Mutational analysis of a helical minibinder against a Streptomyces TetR-family domain

A phenylalanine at the very beginning of the target chain is the most distinctive residue of this site, a large hydrophobic ring carried on a loop beside a surface built mostly of helices. The target is a TetR family transcriptional regulator C-terminal domain-containing protein from an unclassified Streptomyces, and the binder is a helical miniprotein of 72 residues.

Target sequence: MFYGTLDAEAPDPLRLFQLMVDHAEFNVTQPGLAQMYALLAAEACNEEHPAHAYFRDRYDRVVGFIERCLRHGVANGALRQGIDCNAVAREILAVSDGFQLQWGLSGGHWDMPGALRGYLDRLARTLTTDGRGLAVDS

Starting binder sequence: DEEEEEKSLYILFNKIALQIYKADREWKKNPSNKEKVEKLFALADEIEDAFFFDGASIEEVEEAIETLKEII

This is the structural model for those sequences.
């Protein structure tokens, strides 16, 4: 649905960023599942938790997916050289998770998708060779 | 109908989430339920991929429901 529109051979990192915003917009209309995952991921840091391996592997897959998109952008010249794509991917996921937590604690009274869009727009402006950010919603 | 399929997947996500929550609370009380929690998370991962990356056919949704029943 969301990420299935990315070209698996040539995943565009700015398209990925937009899809992450769309995902956040979906999450705020459907709060139970996202909040449950946040709770259980935190508890699964205990190595004896039966879902420890699941969440470890899931986080590795999500970081790897974001990293691949970033590396493609560097390879095709859309993003500047010298980016630590793994570190940036980890940062993106960390900010997204942290925003989800803050949104849950606010009782849903914070424009978390807008904040995520603002963060990703600013990040894109630092990563792109031409200094562009996210396209306006159209 | 994509809207009907999306609604069905969402309902299934909520059922799985409830079962994971219950099993996680039982895990804290009775660690012998580790396998049940692991199976529920594996099912959730499968459905999440279908929902966020590809649509799932009605047959796949029905199979996931039967798998959930076998776990609980």
């Amino acid at each position: 649905m969301f990420y299935g529109t990315l070209d698996a051979e040539a995943p565009d990192p700015l398209r990925l960023f937009q899809l992450m915003v769309d995902h956040a917009e979906f999450n705020v209309t459907q709060p139970g599942l996202a909040q449950m995952y946040a709770l259980l991921a935190a508890e699964a840091c205990n190595e004896e938790h039966p879902a420890h391996a699941y969440f470890r592997d899931r986080y590795d897959r999500v970081v790897g997916f974001i990293e691949r998109c970033l590396r493609h952008g560097v390879a095709n010249g859309a993003l500047r050289q010298g980016i630590d794509c793994n570190a940036v991917a980890r940062e993106i996921l960390a900010v997204s998770d942290g925003f989800q937590l803050q949104w849950g604690l606010s009782g849903g009274h914070w424009d978390m998708p807008g904040a995520l869009r603002g963060y990703l727009d600013r990040l894109a402006r630092t990563l792109t060779t031409d200094g562009r950010g996210l396209a306006v919603d159209s | 109908d994509e809207e009907e399929e999306e609604k069905s997947l969402y309902i299934l996500f909520n059922k799985i989430a409830l079962q994971i929550y219950k099993a996680d609370r039982e895990w804290k009380k009775n660690p012998s339920n580790k396998e049940k929690v692991e199976k529920l998370f594996a099912l959730a991962d499968e459905i999440e991929d279908a929902f966020f990356f590809d649509g799932a056919s009605i047959e796949e949704v029905e199979e996931a429901i039967e798998t959930l029943k076998e776990i609980i």

All structures and effects on binding described here are computed, not measured. Each mutant is made from, and compared with, the best design so far, called the baseline. Mutations always refer to the binder.

1. E38A removes a negative charge from the second helix. The starting design cannot be placed reliably on the target, so Glu38 has no assignable contacts. The predicted effect is neutral and the baseline stays. The mutant is equally hard to place, so little is learned about this position.

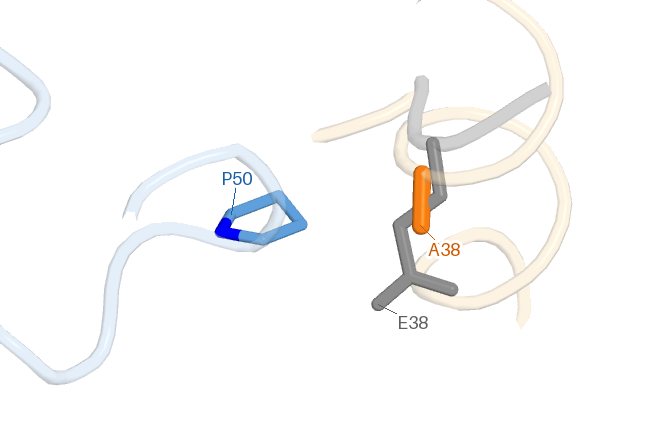
E38A near target Pro50, with the old side chain in gray, the new one in orange and the target in blue. Throughout, dashed lines are the polar contacts of just the one model drawn; a bond that most other predictions lack is treated as absent in the text.

2. F51A removes an aromatic ring from the second helix, again with no known contacts beforehand. The modelled interface improves greatly, and this mutant becomes the baseline. The binder now takes a defined position, although Ala51 makes no consistent contact with the target. The bulky ring may have obstructed docking, but the contacts do not establish this.

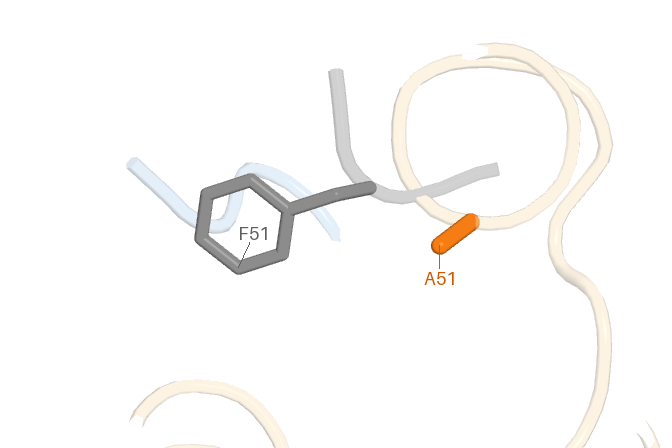
F51A, with the earlier binder superimposed on the mutant and no target residue near enough to be drawn.

3. Y21F takes the hydroxyl from a first-helix tyrosine that rests against target Met36. The modelled interface is about as good as before, and the mutation is not kept. Phe21 reaches target Leu40 as well as Met36, while binder Ala17 loses target Leu33. The hydroxyl appears dispensable on this nonpolar patch.

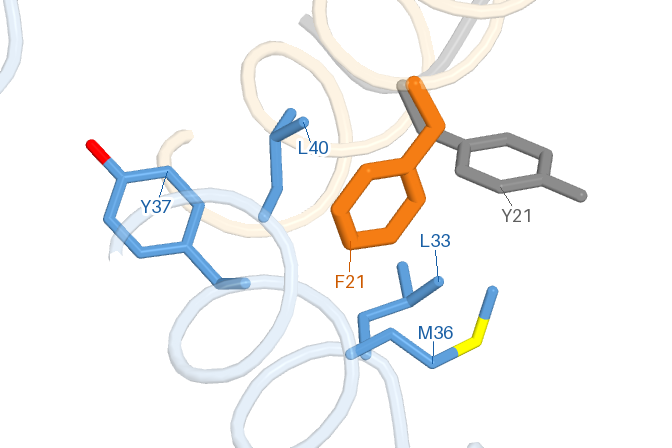
Y21F with target Leu33, Met36, Tyr37 and Leu40.

4. L9M and A44K are made together. Leu9, in the first helix, contacts target Phe2, and Ala44, in the second, grazes target Tyr54. The predicted effect is strongly negative, and both are discarded. No reliable binding arrangement remains. A long, charged lysine may not fit where alanine approaches the tyrosine ring, although the methionine could also contribute.

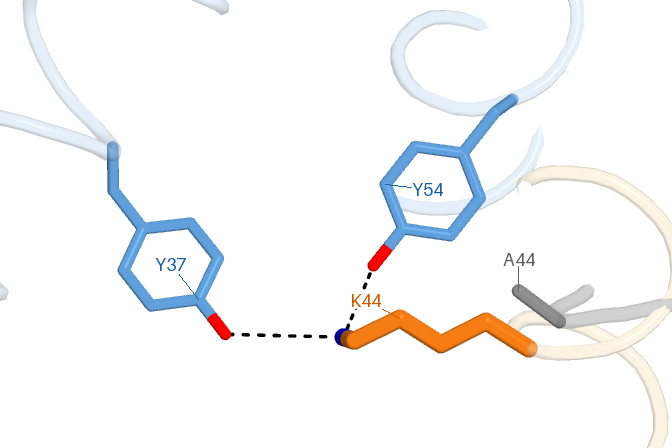
A44K with target Tyr37 and Tyr54.

5. F41V and F52V shrink two aromatic residues of the second helix. Phe41 covers target Pro50 and Ala51, while Phe52 lies against target Arg61 and Phe65. The modelled interface deteriorates sharply, so the baseline stands. The binder no longer docks in a defined way. Valine has less reach than phenylalanine and favors helices less, which could matter at either position.

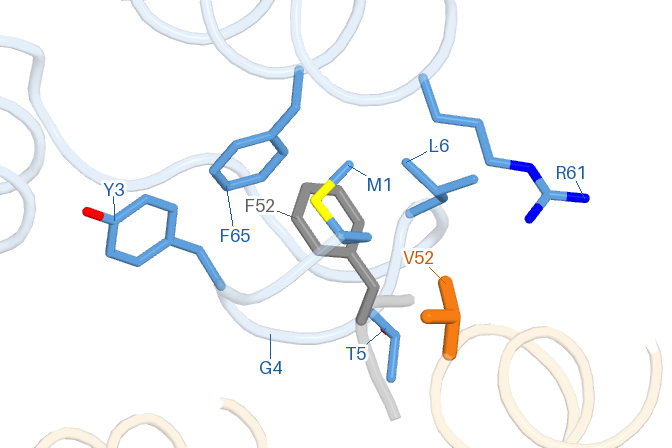
F52V with target residues including Met1, Tyr3, Arg61 and Phe65.

6. E38H is paired with A44K. In the baseline, Glu38 touches target Pro50 and Ala44 just reaches target Tyr54. A large negative effect is predicted, and the pair is dropped. The binder's placement again becomes uncertain. Lys44 is shared with mutant 4, which makes it the likelier cause, though it is never tested alone.

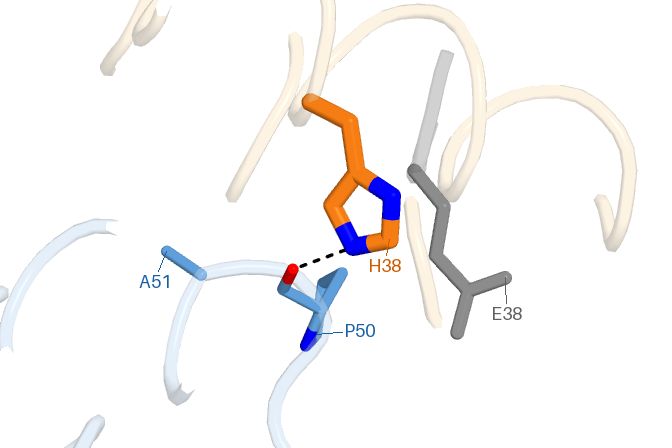
E38H with target Pro50 and Ala51.

7. L9Y and F41Y introduce tyrosines where Leu9 meets target Phe2 and Phe41 meets target Pro50 and Ala51. The modelled interface improves, and both mutations enter the baseline. Tyr41 keeps the same partners, consistent with the favorable stacking of aromatic rings on proline, while Tyr9 only brushes Phe2. Binder Glu6 gains a salt bridge to target Arg15, which may explain part of the gain; neither mutation can be credited separately.

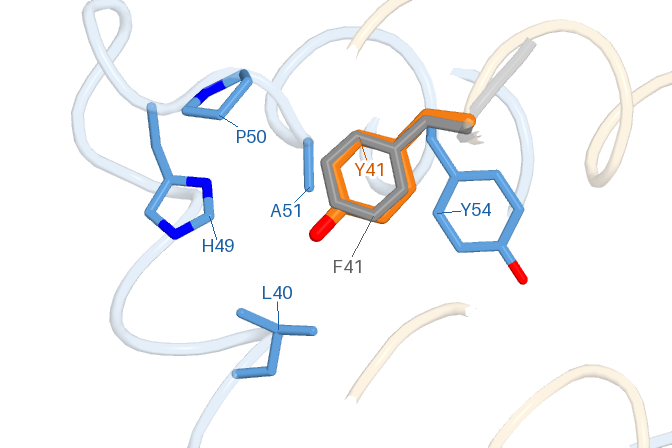
F41Y with target Leu40, His49, Pro50, Ala51 and Tyr54.

8. W27F and E38D shorten two side chains around one target loop, where Trp27 contacts His49 and Pro50 and Glu38 contacts Pro50. The prediction is essentially unchanged, and neither is retained. Phe27 keeps only Pro50, Asp38 scarcely reaches it, and binder Lys34 loses both Pro50 and a hydrogen bond to the backbone of target Glu48. New contacts may compensate, since binder Tyr10 bonds to the backbone of target Leu19 and binder Phe52 meets target Val62.

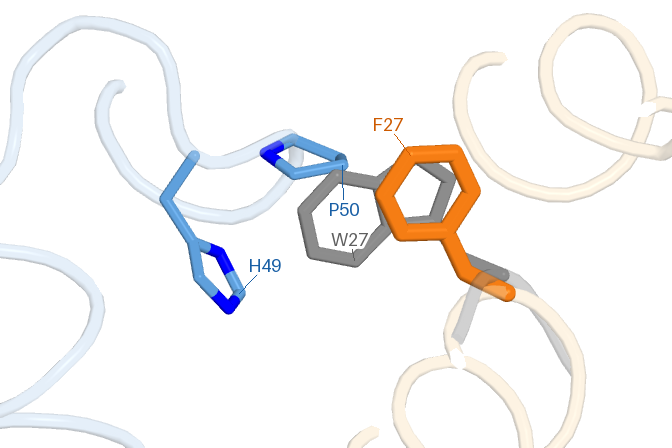
W27F with target His49 and Pro50.

9. F13I, N14D and E38Y alter residues that contact target Phe2, Leu33 and Pro50, respectively. The modelled interface deteriorates markedly, and the baseline is unchanged. Ile13 finds no regular partner, Asp14 and Tyr38 keep the old ones, and the salt bridge from binder Glu6 to target Arg15 disappears. Placing a charge against a leucine is plausibly costly, but the three effects cannot be separated.

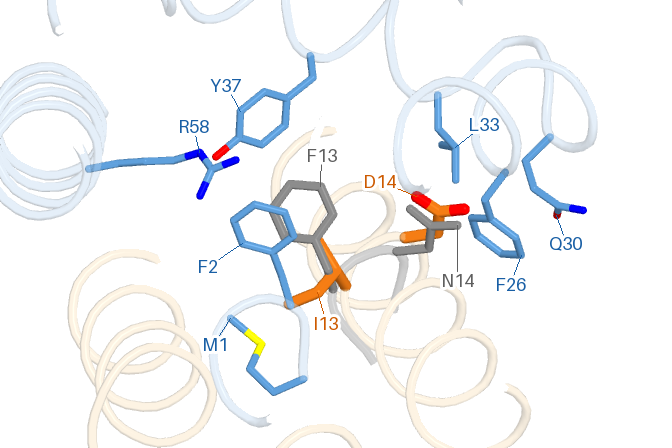
N14D and F13I with target residues including Phe2, Phe26, Leu33 and Tyr37.

10. F13W enlarges the first-helix ring that lies against target Phe2. There is no appreciable predicted effect, and Phe13 stays. The tryptophan contacts target Tyr37 and Arg58 instead, apparently exchanging one set of partners for another of similar value.

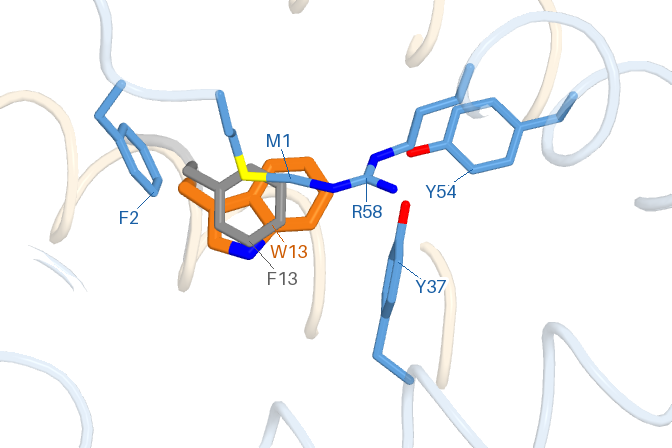
F13W with target Met1, Phe2, Tyr37, Tyr54 and Arg58.

11. L18H, I20L and K28R all fall in the first helix. Leu18 lightly touches target Leu33, Ile20 sits against target Tyr54, and Lys28 forms a salt bridge with target Glu43. The predicted effect is severely negative, and none is carried forward. The complex loses its defined geometry. Arginine preserves the charge, so the polar histidine or the altered branching at position 20 seems more suspect, though neither is isolated.

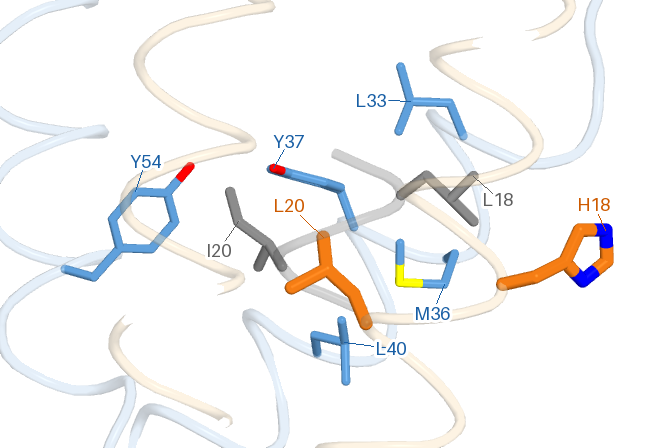
I20L and L18H with target Leu33, Met36, Tyr37, Leu40 and Tyr54.

12. Y21V replaces the ring on target Met36 with a small, branched side chain. The predicted effect is positive, giving a new baseline. Val21 still contacts Met36, while binder Leu18 now rests on target Leu33 and binder Ile20 gains target Tyr37. Since phenylalanine made no difference here, reduced bulk is the likely benefit, letting the first helix settle closer to the target.

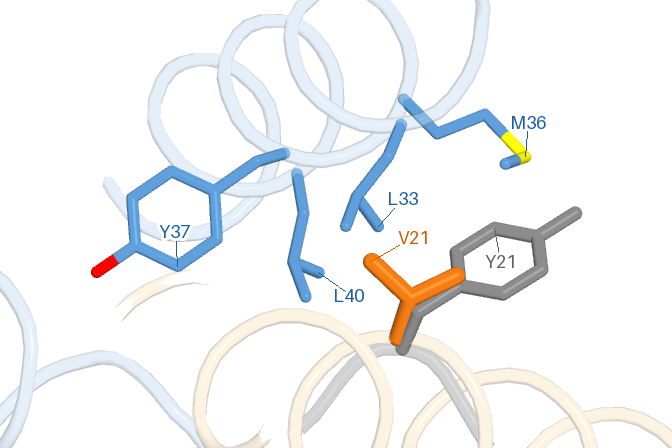
Y21V with target Leu33, Met36, Tyr37 and Leu40.

13. F13M and F52M exchange two rings for flexible chains. In this baseline both phenylalanines contact target Phe2, and Phe52 also touches target Met1. The modelled interface neither improves nor deteriorates, and the pair is set aside. Met13 has no stable partner, whereas Met52 spans target Phe2, Arg61 and Phe65. Binder Tyr10 and Ala44 gain contacts with the target, but binder Glu6 loses target Thr5, so gains and losses may cancel.

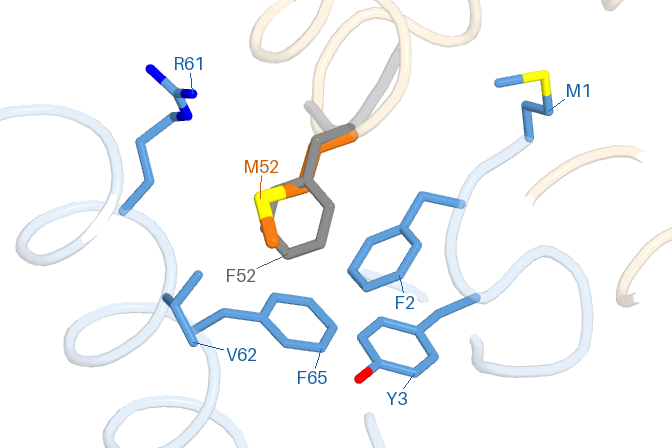
F52M with target Met1, Phe2, Tyr3, Arg61, Val62 and Phe65.

14. E2Y is combined with F13W. Glu2, at the start of the first helix, touches target Thr5 and forms a salt bridge with target Arg15; Phe13 contacts target Phe2. The predicted effect is negligible, leaving the baseline in place. Tyr2 only skims Arg15, and Trp13 again meets target Tyr37 and Arg58. The lost salt bridge seems inessential, unless a new bond from binder Tyr10 to the backbone of target Leu19 offsets it.

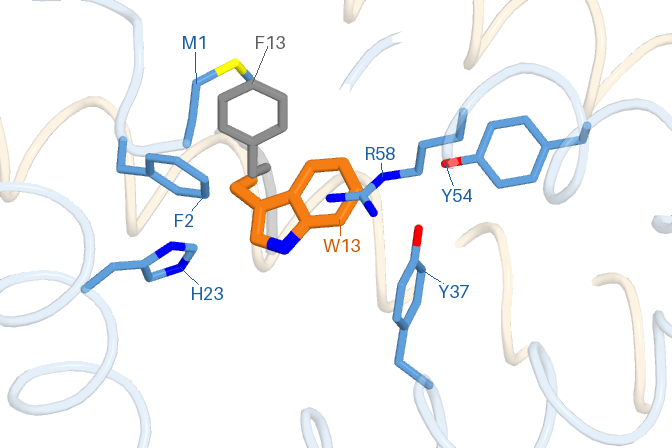
F13W with target residues including Phe2, His23, Tyr37 and Arg58.

15. Y10M, F13Q and N14A remodel one stretch of the first helix. Tyr10 contacts target His23 and Phe26, Phe13 contacts target Phe2, and Asn14 contacts target Leu33. The modelled interface improves, and all three are adopted. Met10 keeps both partners, Gln13 touches target Met1, and Ala14 meets Phe26. Binder Ile11 also gains Phe26 and binder Glu5 gains target Thr5, though binder Glu6 loses a hydrogen bond to that threonine. Slimmer, helix-favoring residues may together allow a closer fit around Phe26.

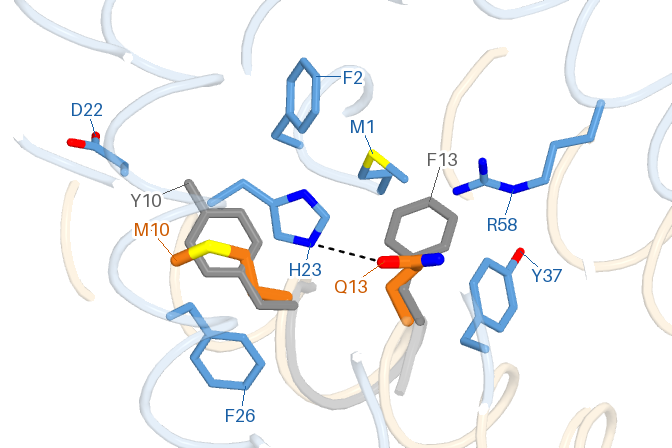
Y10M and F13Q with target residues including Met1, Phe2, His23 and Phe26.

16. L18A trims the leucine on target Leu33, and D49N neutralizes a second-helix aspartate lying against target Arg61. The modelled interface holds steady, and the mutant is not taken further. Ala18 still touches Leu33, and Asn49 adds a hydrogen bond to Arg61, while binder Asp45 is no longer close to the like charge of target Asp57. Neither the leucine's bulk nor the aspartate's charge appears essential.

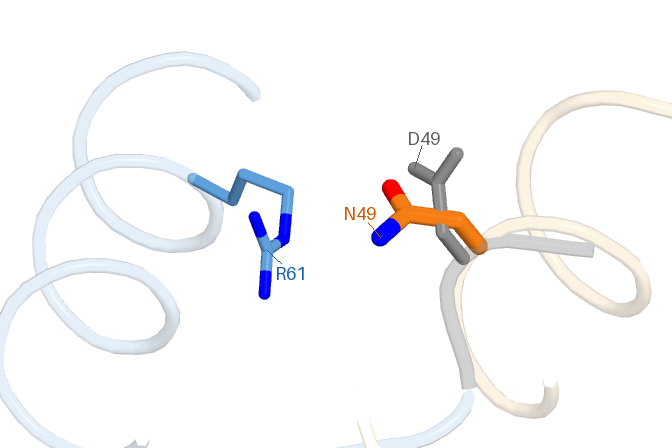
D49N with target Arg61.

17. L18I, D24E and Y41N are introduced together. Leu18 contacts target Leu33; Asp24 touches target Leu40 and hydrogen-bonds to target His49, close to the like-charged Glu43; Tyr41 covers target Pro50, Ala51 and Tyr54. The modelled interface deteriorates substantially, and all three are abandoned. Ile18 and Glu24 keep the old contacts, but Asn41 retains only Ala51 and a new hydrogen bond to the Pro50 backbone. Binder Glu5, Glu6 and Ile20 also lose contacts. Removal of the ring is the most plausible cause, though not an isolated one.

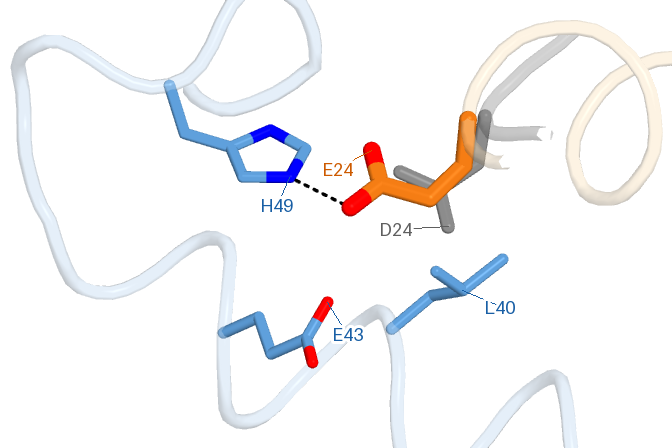
D24E with target Leu40, Glu43 and His49.

18. Y41K alone replaces the ring over target Pro50, Ala51 and Tyr54 with a flexible, charged chain. The predicted effect is strongly negative, so Tyr41 remains. The binder can no longer be positioned with confidence. Together with the valine and asparagine mutants, this suggests that the patch needs a broad aromatic face.

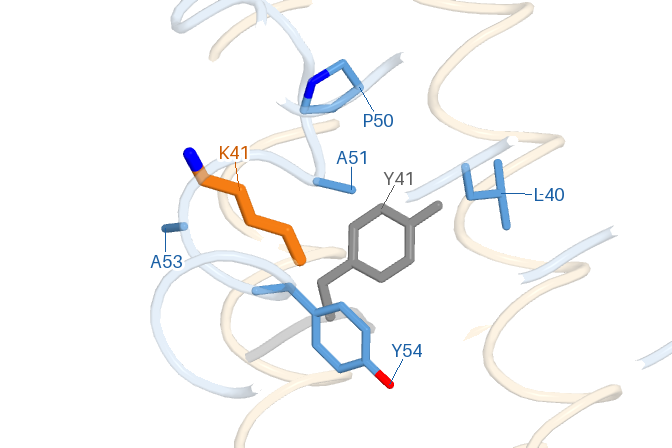
Y41K with target Leu40, Pro50, Ala51, Ala53 and Tyr54.

19. F52M and F53N remove adjacent rings from the second helix. Phe52 now makes only glancing contact with target Met1, Tyr3 and Gly4, while Phe53 lies on target Arg61 and Phe65. The predicted effect is positive, and the mutant becomes the baseline. Met52 contacts target Phe2, Tyr3, Arg61 and Phe65, with Asn53 at the fringe. Binder Glu6 loses its salt bridge to target Arg15 but leaves the like-charged Asp22, touches Tyr3 and bonds to the backbone of Gly4 and Thr5. F52M brought no gain in mutant 13, so its value may depend on the smaller neighbor or on the changes at position 13 and nearby.

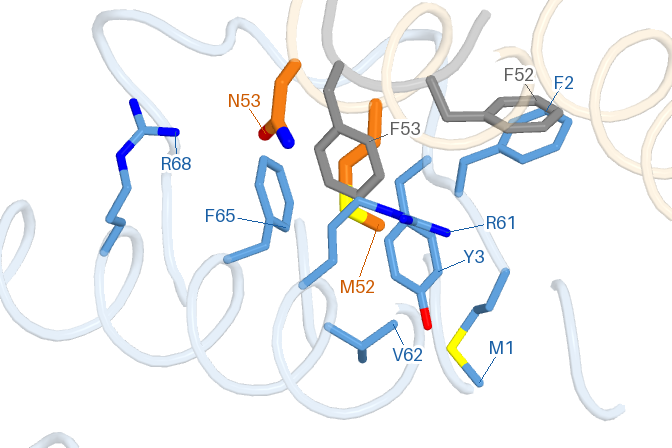
F52M and F53N with target residues including Phe2, Tyr3, Arg61 and Phe65.

Mutant 19 is the best design overall, with a confidently modelled interface that is far better than that of the start. It carries L9Y, Y10M, F13Q, N14A, Y21V, F41Y, F51A, F52M and F53N.

Final binder sequence: DEEEEEKSYMILQAKIALQIVKADREWKKNPSNKEKVEKLYALADEIEDAAMNDGASIEEVEEAIETLKEII

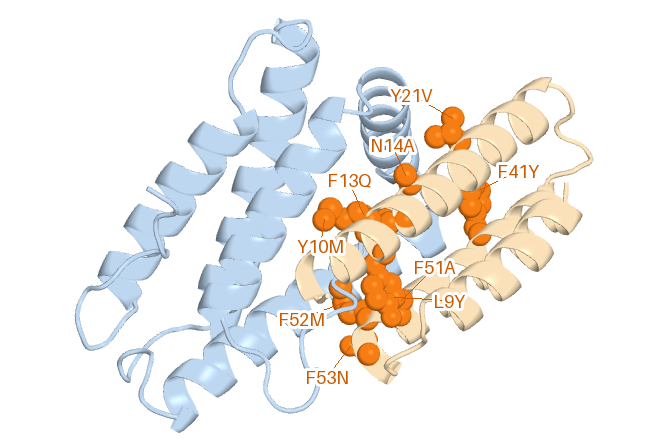
The final complex, with the target in pale blue, the binder in pale orange and side chains that differ from the start as orange spheres.

The predictions favor a binder that covers the target with two helices and uses bulk selectively. The clearest preferences are an aromatic ring at position 41, over target Pro50, Ala51 and Tyr54, alanine rather than phenylalanine at 51, and valine rather than a ring at 21, beside target Met36 and Tyr37. In the final model, target Phe2 is surrounded by binder Tyr9, Gln13, Ile16, Glu48, Ala51 and Met52, with the flexible methionine extending to target Phe65. Nonpolar binder residues at 10, 11 and 14 cover target Phe26, and those at 17, 18 and 20 cover target Leu33, Tyr37 and Tyr54.

Charged contacts complete the modelled interface, although their individual worth is untested. Binder Asp45 and Glu48 pair with target Arg61, Glu48 also with target Arg58, and binder Lys28 with target Glu43, while binder Glu6 hydrogen-bonds to the target's N-terminal loop. The predictions argue most directly against losing the ring at 41 or restoring the one at 51. On weaker evidence from combined mutations, they also disfavor lysine at 44 and charged or polar replacements at 14 and 18, which face the target's hydrophobic surface.